Side-chain changes at the interface between a nanobody and Plexin-B3

The starting design was a 126-residue nanobody, modelled with its CDR3 loop along a strand of the target, an IPT/TIG domain of human Plexin-B3. All structures were computed, and every statement about binding was inferred from them rather than measured. Residues are numbered sequentially along each chain, not by an antibody scheme.

Target sequence: ARPYRLKPGHVLDVEGEGLNLGISKEEVRVHIGRGECLVKTLTRTHLYCEPPAHAPQPANGSGLPQFVVQMGNVQLALGPVQYEAE

Starting design: EVQLVESGGGLVQPGGSLRLSCAASGFTISDRTMSWVRQAPGKGLEWIGRIDPLGHTYYNPSLKSLVTISRDNSKNTLYLQMNSLRAEDTATYYCARNPEYFLTGHDDDLGGLDYWGQGTTVTVSS

Here is the predicted structure of the unmutated complex.
């Protein structure tokens, strides 16, 4: 599996369906490893968040940090994020 | 059961146009993001583009001027319109369903497509 390559200054975009059903953007939490991706917009089909400027530590202590969306009791693990150097 | 069946492939002359169809069953096509992918003989998979539930389309920049993705929700069918075809467009063309949730970005490629059709072959030759 190929990690998502994050360019400096870019926001992250989660695509799907029904992302805002029964939940507000203030209730959704997004993590990249031990860091937080600050949710800016939540629509039916997109979640946009602003990641930390620098790569966070992975939650489990090794490898690339994982992108996880927490929606109440449900977690969506969407894979590793690799911060691009440039 | 989820099924995707492509059709519309065949032999076409250089400069010609062709519309491929992808009939979906087992789910409502407008509830999911759907992609088109192709594979030329002896080459790897190349992502063509996708259409999201709201009807927004996203394309591989190298193919953007040649293709248009659309759908007909009443027929539960996805389309790929191709124009100005060249020999290098000879390939097997697949429709595929994107994961329910996925990260998007400049690498809008093949990650995690969960159901694929069997493909339809397009040959561009005189």
């Amino acid at each position: 599996a190929r990690p998502y390559r994050l360019k400096p200054g870019h926001v992250l975009d989660v695509e799907g369906e029904g992302l805002n059903l029964g939940i507000s953007k203030e209730e959704v939490r997004v993590h990249i490893g031990r860091g937080e991706c600050l949710v800016k917009t939540l629509t039916r089909t997109h979640l946009y968040c602003e990641p930390p400027a620098h790569a966070p530590q992975p939650a489990n202590g090794s490898g690339l940090p994982q992108f996880v969306v927490q929606m109440g009791n449900v977690q969506l693990a969407l894979g590793p994020v690799q911060y691009e150097a440039e | 059961e989820v099924q995707l069946v492509e059709s519309g492939g065949g032999l076409v002359q250089p400069g010609g146009s062709l519309r491929l169809s992808c009939a979906a069953s087992g789910f409502t096509i407008s509830d999911r993001t759907m992609s088109w992918v192709r594979q030329a003989p002896g080459k790897g998979l190349e992502w063509i583009g996708r259409i999201d539930p709201l009807g927004h389309t996203y394309y591989n920049p190298s193919l953007k001027s040649l293709v248009t993705i659309s759908r007909d929700n009443s027929k539960n069918t996805l389309y790929l319109q191709m124009n100005s075809l060249r020999a290098e467009d000879t390939a097997t063309y697949y429709c595929a369903r994107n994961p329910e949730y996925f990260l998007t970005g400049h690498d809008d490629d093949l990650g995690g497509l969960d159901y694929w059709g069997q493909g339809t072959t397009v040959t561009v030759s005189s």

In CDR3, Phe102 and Thr104 paired their backbones with target Glu15 and Asp13, while Tyr101 and Leu103 rested on largely hydrophobic surfaces. Binder Thr33, Arg50 and Asp52 surrounded target Glu15, with Arg50 forming a salt bridge, and Pro53 and Leu54 of CDR2 met the neighbouring target loops. Each round altered the parent sequence, meaning the best design up to that point.

1. The first change was Thr104→Tyr in CDR3, where the threonine hydrogen-bonded to target Tyr4 and Asp13 and lay against Glu15. With this change introduced, the predicted verdict was about equal binding, and the parent sequence stood. Tyrosine kept the backbone bonds to Tyr4 and Asp13, which suggested that the position could accept a larger side chain if its main chain stayed paired.

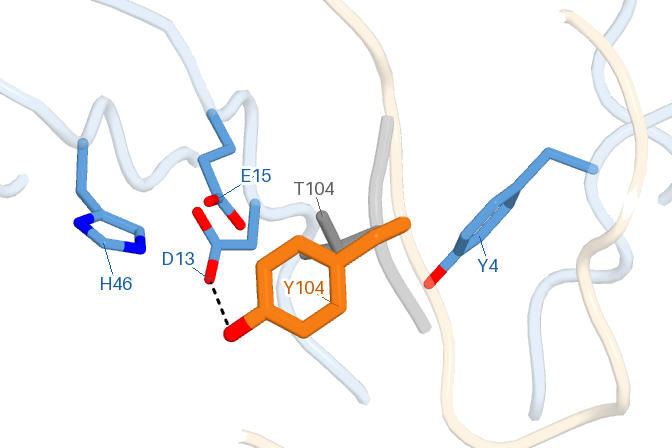
Thr104→Tyr, with the old side chain in gray, the new one in orange, and target Tyr4, Asp13, Glu15 and His46 in blue. Dashes in these pictures mark polar contacts in a single prediction; a bond that most other predictions lack is treated as absent in the text.

2. Leu54→His replaced a CDR2 leucine that rested against target Arg44 and Thr45. Predicted binding was improved, and the change was carried forward. Histidine hydrogen-bonded to target Glu17 and Arg44, although binder Thr33 lost its bond to Glu15 and Pro53 its contact with Thr45. These charged, polar loops were probably a poor setting for a hydrophobic leucine.

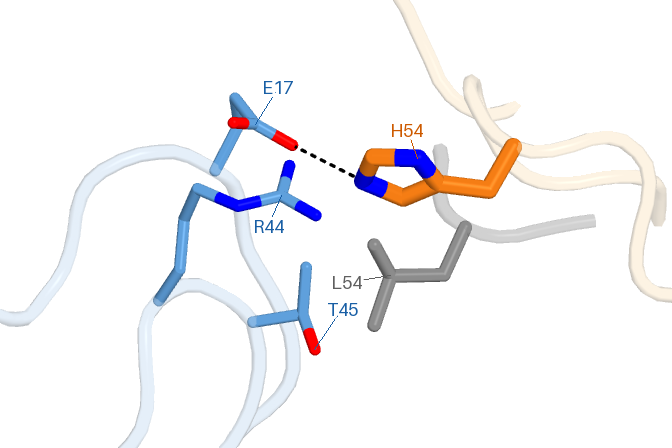
Leu54→His beside target Glu17, Arg44 and Thr45.

3. This round combined His54→Gln, Tyr101→Trp, Phe102→Lys and Gly105→Phe. His54 had bonded to target Glu17 and Arg44, Tyr101 had covered Gly16, Leu19 and Leu76, Phe102 had paired with Glu15, and Gly105 had grazed Tyr4. The variant was predicted to be a far weaker binder than the parent sequence and was dropped. It could not be placed reliably on the target, so no single change could be blamed.

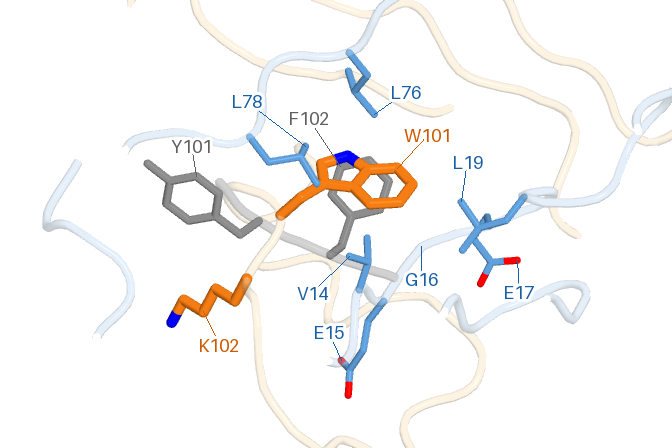
Tyr101→Trp and Phe102→Lys near target Glu15, Gly16, Leu19 and Leu76, with the old binder laid onto the new pose.

4. Phe102→Tyr and Thr104→Pro altered the CDR3 residues whose backbones paired with target Glu15 and Asp13. Together they rendered the nanobody far less potent in predicted binding, and neither was kept. No dependable pose emerged. Proline lacks an amide hydrogen and restricts the backbone, so it may have broken the pairing, but its effect was not separated from that of the tyrosine.

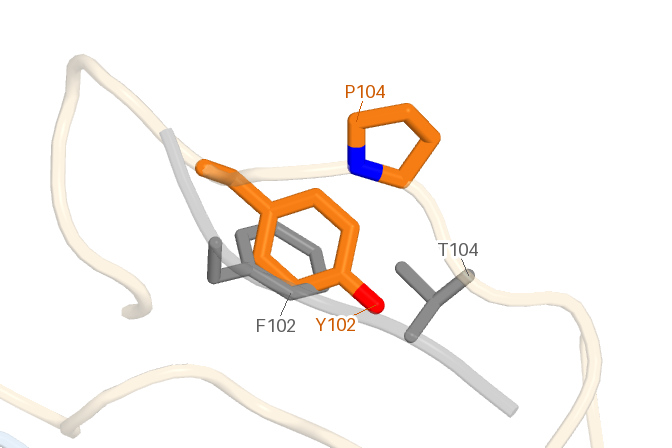
Thr104→Pro and Phe102→Tyr, with the old binder superposed on the new pose.

5. His54→Gly was paired with Thr104→Pro. The histidine had bonded to target Glu17 and Arg44, and the threonine to Tyr4 and Asp13. The pair was computed to be strongly affinity-reducing and was set aside. The binder's position was too uncertain for contacts to be read, although the proline shared with round 4 was a plausible cause.

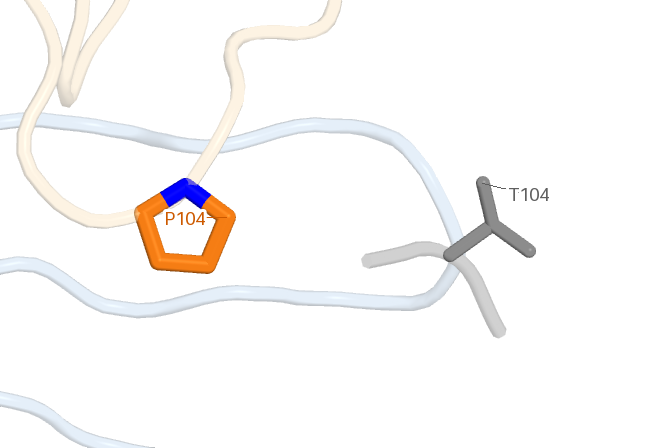
Thr104→Pro, with the old binder overlaid on the new pose.

6. Pro53→Ser changed a CDR2 residue that had no lasting target contact in the parent sequence. It made for an essentially unchanged binder in the prediction and was not adopted. Serine gained a hydrogen bond to target Glu17 as binder His54 lost its own, so one bond may simply have replaced another. Binder Thr33 also recovered its bond to Glu15, without evident benefit.

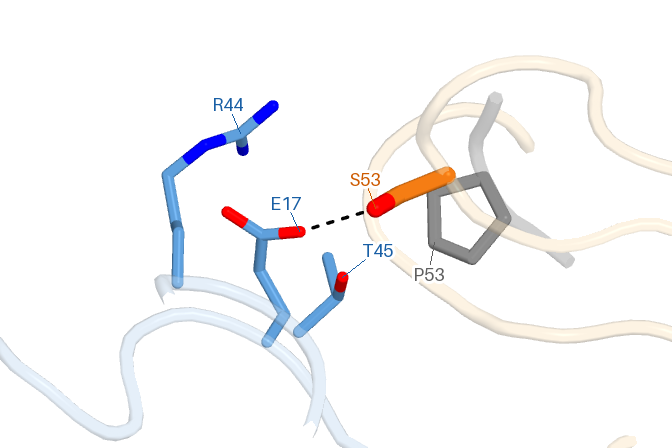
Pro53→Ser with target Glu17, Arg44 and Thr45.

7. Thr33→Ser in CDR1 accompanied Thr104→Pro. Thr33 had only brushed target Glu15, whereas Thr104 was bonded to Tyr4 and Asp13. With both introduced, the predicted verdict was severe impairment, and the parent sequence was retained. The complex had no well-defined arrangement. Losing a methyl group at a marginal contact seemed a less likely cause than constraining the paired backbone.

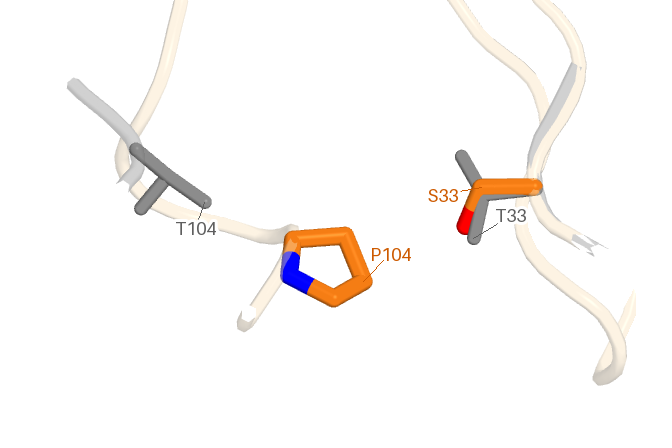
Thr104→Pro and Thr33→Ser, with the old binder laid onto the new pose.

8. Glu100→Ala was combined with Thr104→Pro in CDR3. Glu100 had skimmed target Glu15, Gly16 and Glu17, while Thr104 paired with Asp13. Modelled binding was greatly impaired, and the variant was discarded without yielding a trustworthy pose. Proline had now accompanied the same result with four different partners, which implicated it strongly, although it had not been tested alone.

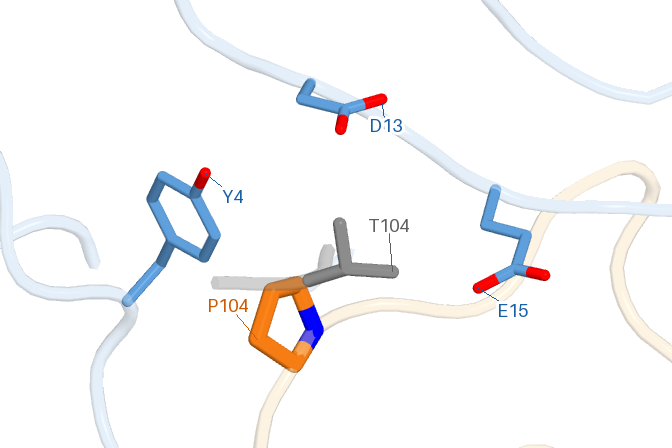
Thr104→Pro beside target Tyr4, Asp13 and Glu15.

9. Asp31→Ser, His56→Asn, Gly105→Asn and Gly111→Ser spanned all three CDRs. Gly105 had lightly touched target Tyr4, and the others had no regular contact. The variant was predicted to be a stronger binder and became the parent sequence. Asn105 settled against Tyr4 and Ser111 just reached target Arg2, while binder His106 gained a hydrogen bond to Asp13 and Leu110 packed against Arg2. Closer seating of CDR3 was a reasonable explanation, but the credit belonged to the set.

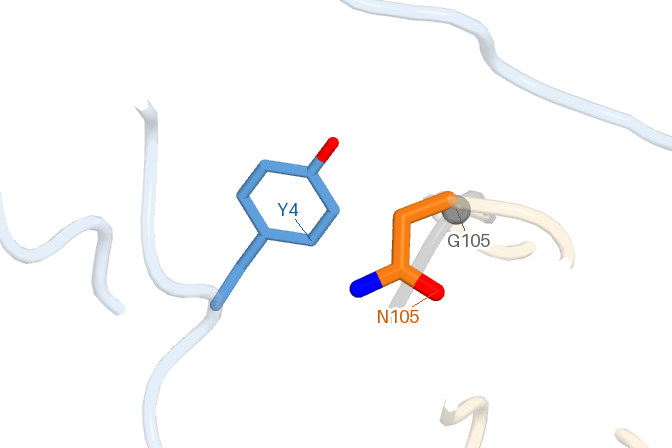
Gly105→Asn next to target Tyr4.

10. His54→Glu replaced a CDR2 histidine that now hydrogen-bonded to target Glu17. It rendered the nanobody less potent in predicted binding and was rejected. Glutamate nevertheless formed a salt bridge with target Arg44 and a hydrogen bond with Thr45, while binder Asn105 and Leu110 lost their packing on Tyr4 and Arg2. Those losses, or the added negative charge near Glu17, may have outweighed the local gains.

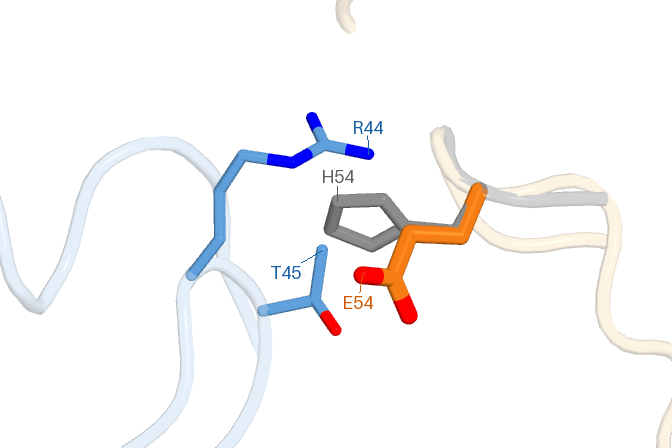
His54→Glu near target Arg44 and Thr45, with the old binder superposed on the new pose.

11. CDR3 received Glu100→Trp, Phe102→Leu, Leu103→Arg and Leu110→Val. Glu100 had been peripheral, Phe102 had paired with target Glu15, Leu103 had nestled among Tyr4, Leu12 and Phe67, and Leu110 had leaned on Arg2. The set was computed to be sharply affinity-reducing and was not kept. No reliable complex resulted. Placing a charged arginine in the hydrophobic site of Leu103 was one likely cost among several.

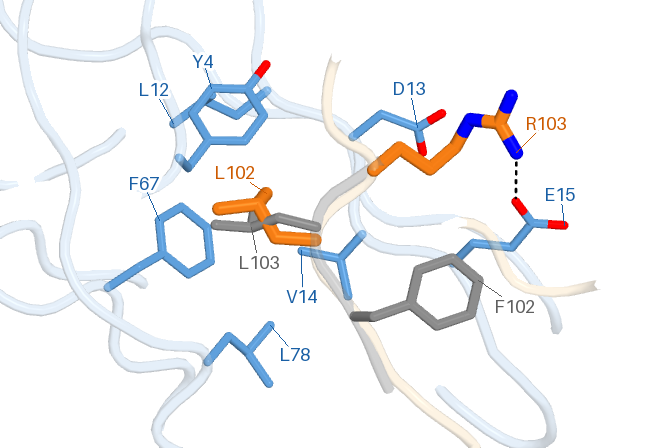
Leu103→Arg and Phe102→Leu among target Tyr4, Leu12, Glu15, Phe67 and Leu78.

12. Tyr101→Val and Phe102→His exchanged adjacent CDR3 aromatics. Tyr101 had covered target Gly16, Leu19 and Leu76 and bonded to the Glu17 backbone, while Phe102 lay on Glu15. The pair made for a far worse predicted binder, leaving the parent sequence in place. Histidine preserved the Glu15 contacts, but valine touched only target Leu78, and binder Arg50 lost its salt bridge. Valine probably could not replace the reach and hydroxyl of tyrosine, though histidine may also have contributed.

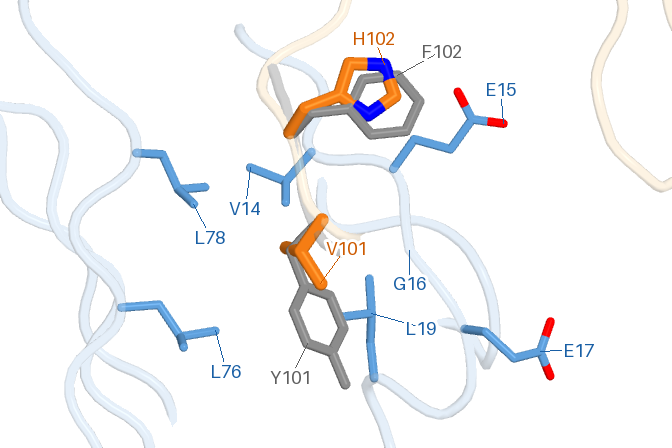
Tyr101→Val and Phe102→His with target Glu15, Gly16, Glu17, Leu19, Leu76 and Leu78.

13. Thr33→Ser and Pro53→Ser altered CDR1 and CDR2 residues that had no persistent target contact at this stage. With both introduced, the predicted verdict was improvement, and both were carried forward. Neither serine made a steady contact, and binder His106 lost its bond to target Asp13, so the contacts did not explain the gain. Because the background had changed since round 6, Ser33 could not be credited alone.

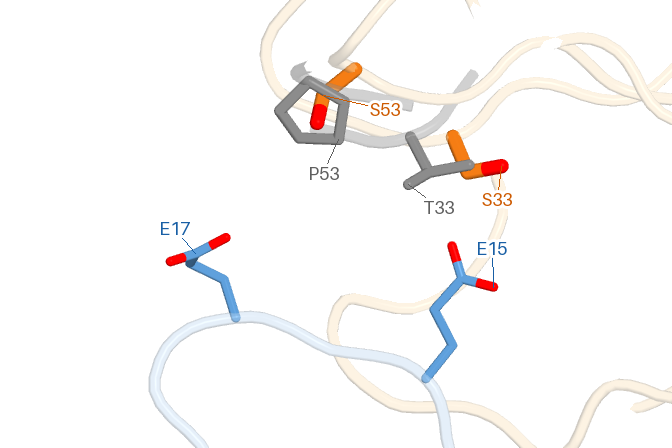
Pro53→Ser and Thr33→Ser near target Glu15 and Glu17.

14. His54→Gly removed a CDR2 side chain that by now only grazed target Glu17. Predicted binding was improved, and the variant became the parent sequence. Glycine scarcely reached target Arg44 and Thr45, but binder Ser33 gained a hydrogen bond to Glu15, and Arg50 and Asp52 packed against that same residue. A small, flexible residue may have let the loops close around Glu15, a benefit apparently greater than the direct contacts of leucine, histidine or glutamate.

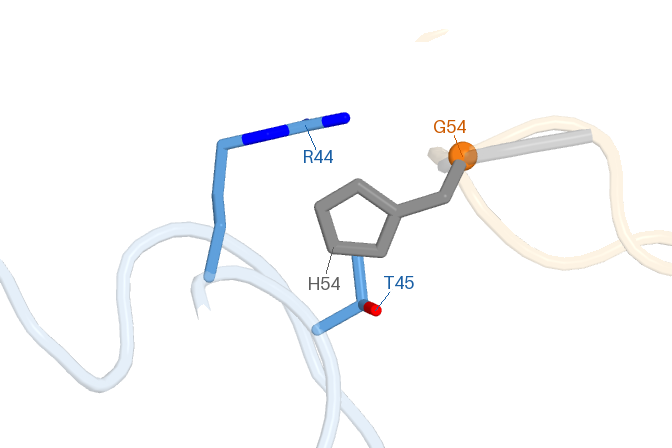
His54→Gly beside target Arg44 and Thr45, with the old binder overlaid on the new pose.

15. Phe102→Tyr added a hydroxyl to the CDR3 residue that lay against target Glu15 and paired with its backbone. The variant was predicted to be a much weaker binder and was dropped. Tyrosine kept those contacts and even added a hydrogen bond to Glu15, while binder Asn105 lost its packing on Tyr4. The contacts did not account for so large a decline, though partly burying the hydroxyl might have been costly.

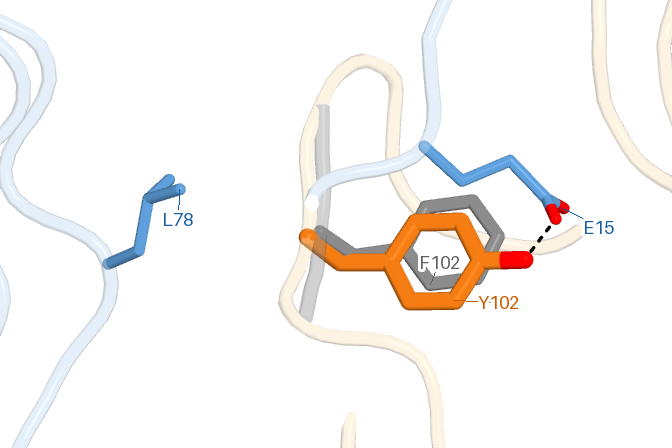
Phe102→Tyr with target Glu15 and Leu78.

16. Ser33→His replaced the CDR1 serine that hydrogen-bonded to target Glu15. It rendered the nanobody far less potent in modelled binding and was not retained. Histidine only skimmed Glu15 and Gly16, binder Arg50 and Asp52 no longer packed against Glu15, and binder Asp109 brought a like charge near it. The ring was probably too bulky for a site that had accommodated serine and threonine.

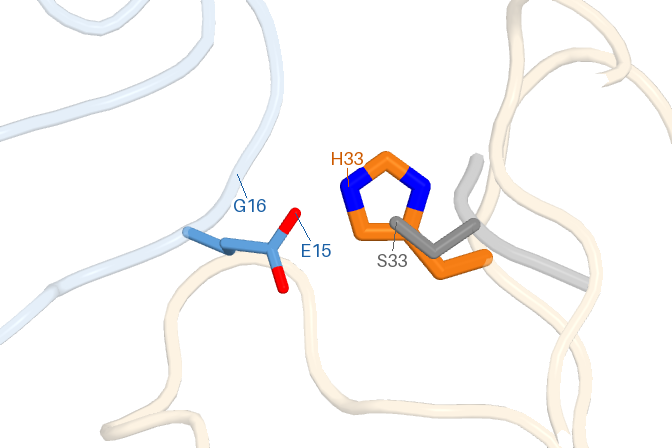
Ser33→His next to target Glu15 and Gly16.

17. Ser33→Arg, Tyr101→Asn, Thr104→Tyr and Asp108→Glu were made together. Ser33 had bonded to target Glu15, Tyr101 had covered Gly16, Leu19 and Leu76, Thr104 had paired with Asp13, and Asp108 had formed a salt bridge with Arg2. The combination was computed to be strongly affinity-reducing and was discarded. Its placement was uncertain, so crowding at position 33 and loss of the ring at 101 remained plausible but unseparated causes.

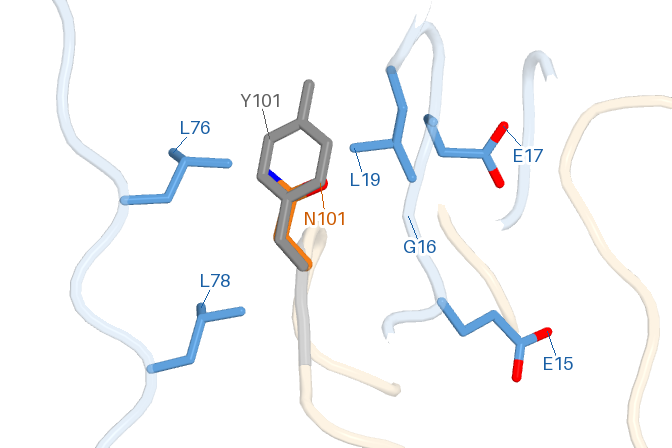
Tyr101→Asn among target Gly16, Glu17, Leu19 and Leu76.

18. Phe102→Tyr was joined by Leu103→Tyr in CDR3. Phe102 had lain on target Glu15, and Leu103 against Tyr4, Leu12 and Phe67. The pair made for a far worse predicted binder, and the parent sequence stood. No convincing pose was obtained. Tyrosine may have overfilled the leucine's site, but Phe102→Tyr alone had already caused a large predicted loss.

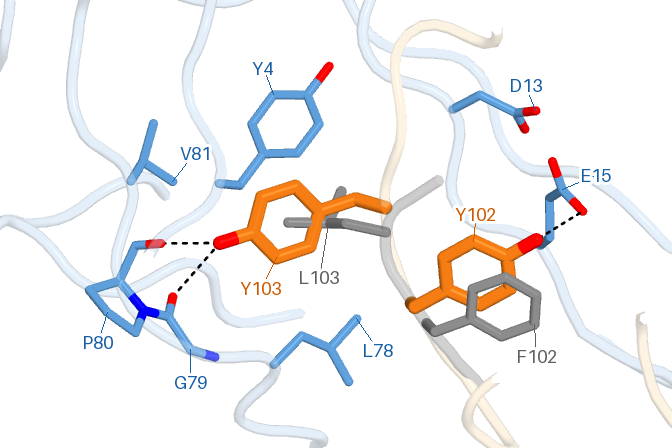
Leu103→Tyr and Phe102→Tyr near target Tyr4, Asp13, Glu15, Leu78 and Val81.

The best design overall came from round 14 and was predicted to bind far better than the start, with a confidently modelled interface. It carried Asp31→Ser, Thr33→Ser, Pro53→Ser, Leu54→Gly, His56→Asn, Gly105→Asn and Gly111→Ser.

Final design: EVQLVESGGGLVQPGGSLRLSCAASGFTISSRSMSWVRQAPGKGLEWIGRIDSGGNTYYNPSLKSLVTISRDNSKNTLYLQMNSLRAEDTATYYCARNPEYFLTNHDDDLSGLDYWGQGTTVTVSS

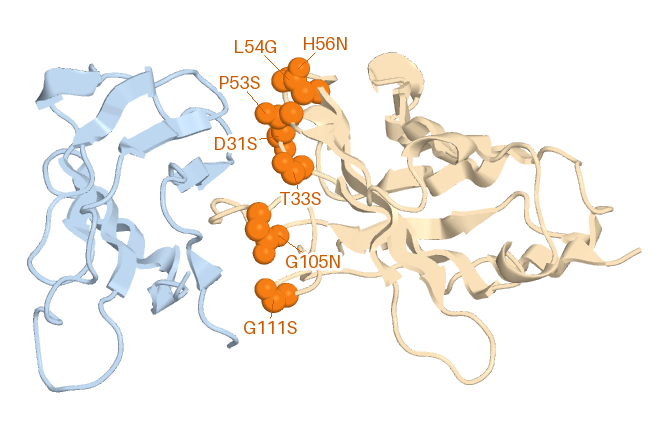
The whole final complex, with the target in pale blue, the binder in pale orange, and side chains that differ from the start as orange spheres.

The predictions favoured a binder whose CDR3 paired with target Glu15 and Asp13 through the backbones of positions 102 and 104. Around that pairing they favoured tyrosine at 101, reaching target Leu19, Leu76 and the Glu17 backbone, phenylalanine at 102, and leucine at 103 against Tyr4, Leu12 and Phe67. Position 104 accepted threonine or, in the starting background, tyrosine. In the final model, polar Asn105, His106 and Asp108 extended the interface to target Tyr4, Asp13 and Arg2.

In the other loops, the predictions favoured small residues around the salt bridge from binder Arg50 to target Glu15: serine at 33 and 53, which in the final model bonded to Glu15 and Glu17, and glycine at 54. They disfavoured histidine at 33, glutamate at 54 and tyrosine at 102, the last two despite added polar bonds. On the evidence of combined changes only, they also argued against proline at 104, replacement of Tyr101, and a charged or bulky aromatic side chain at 103.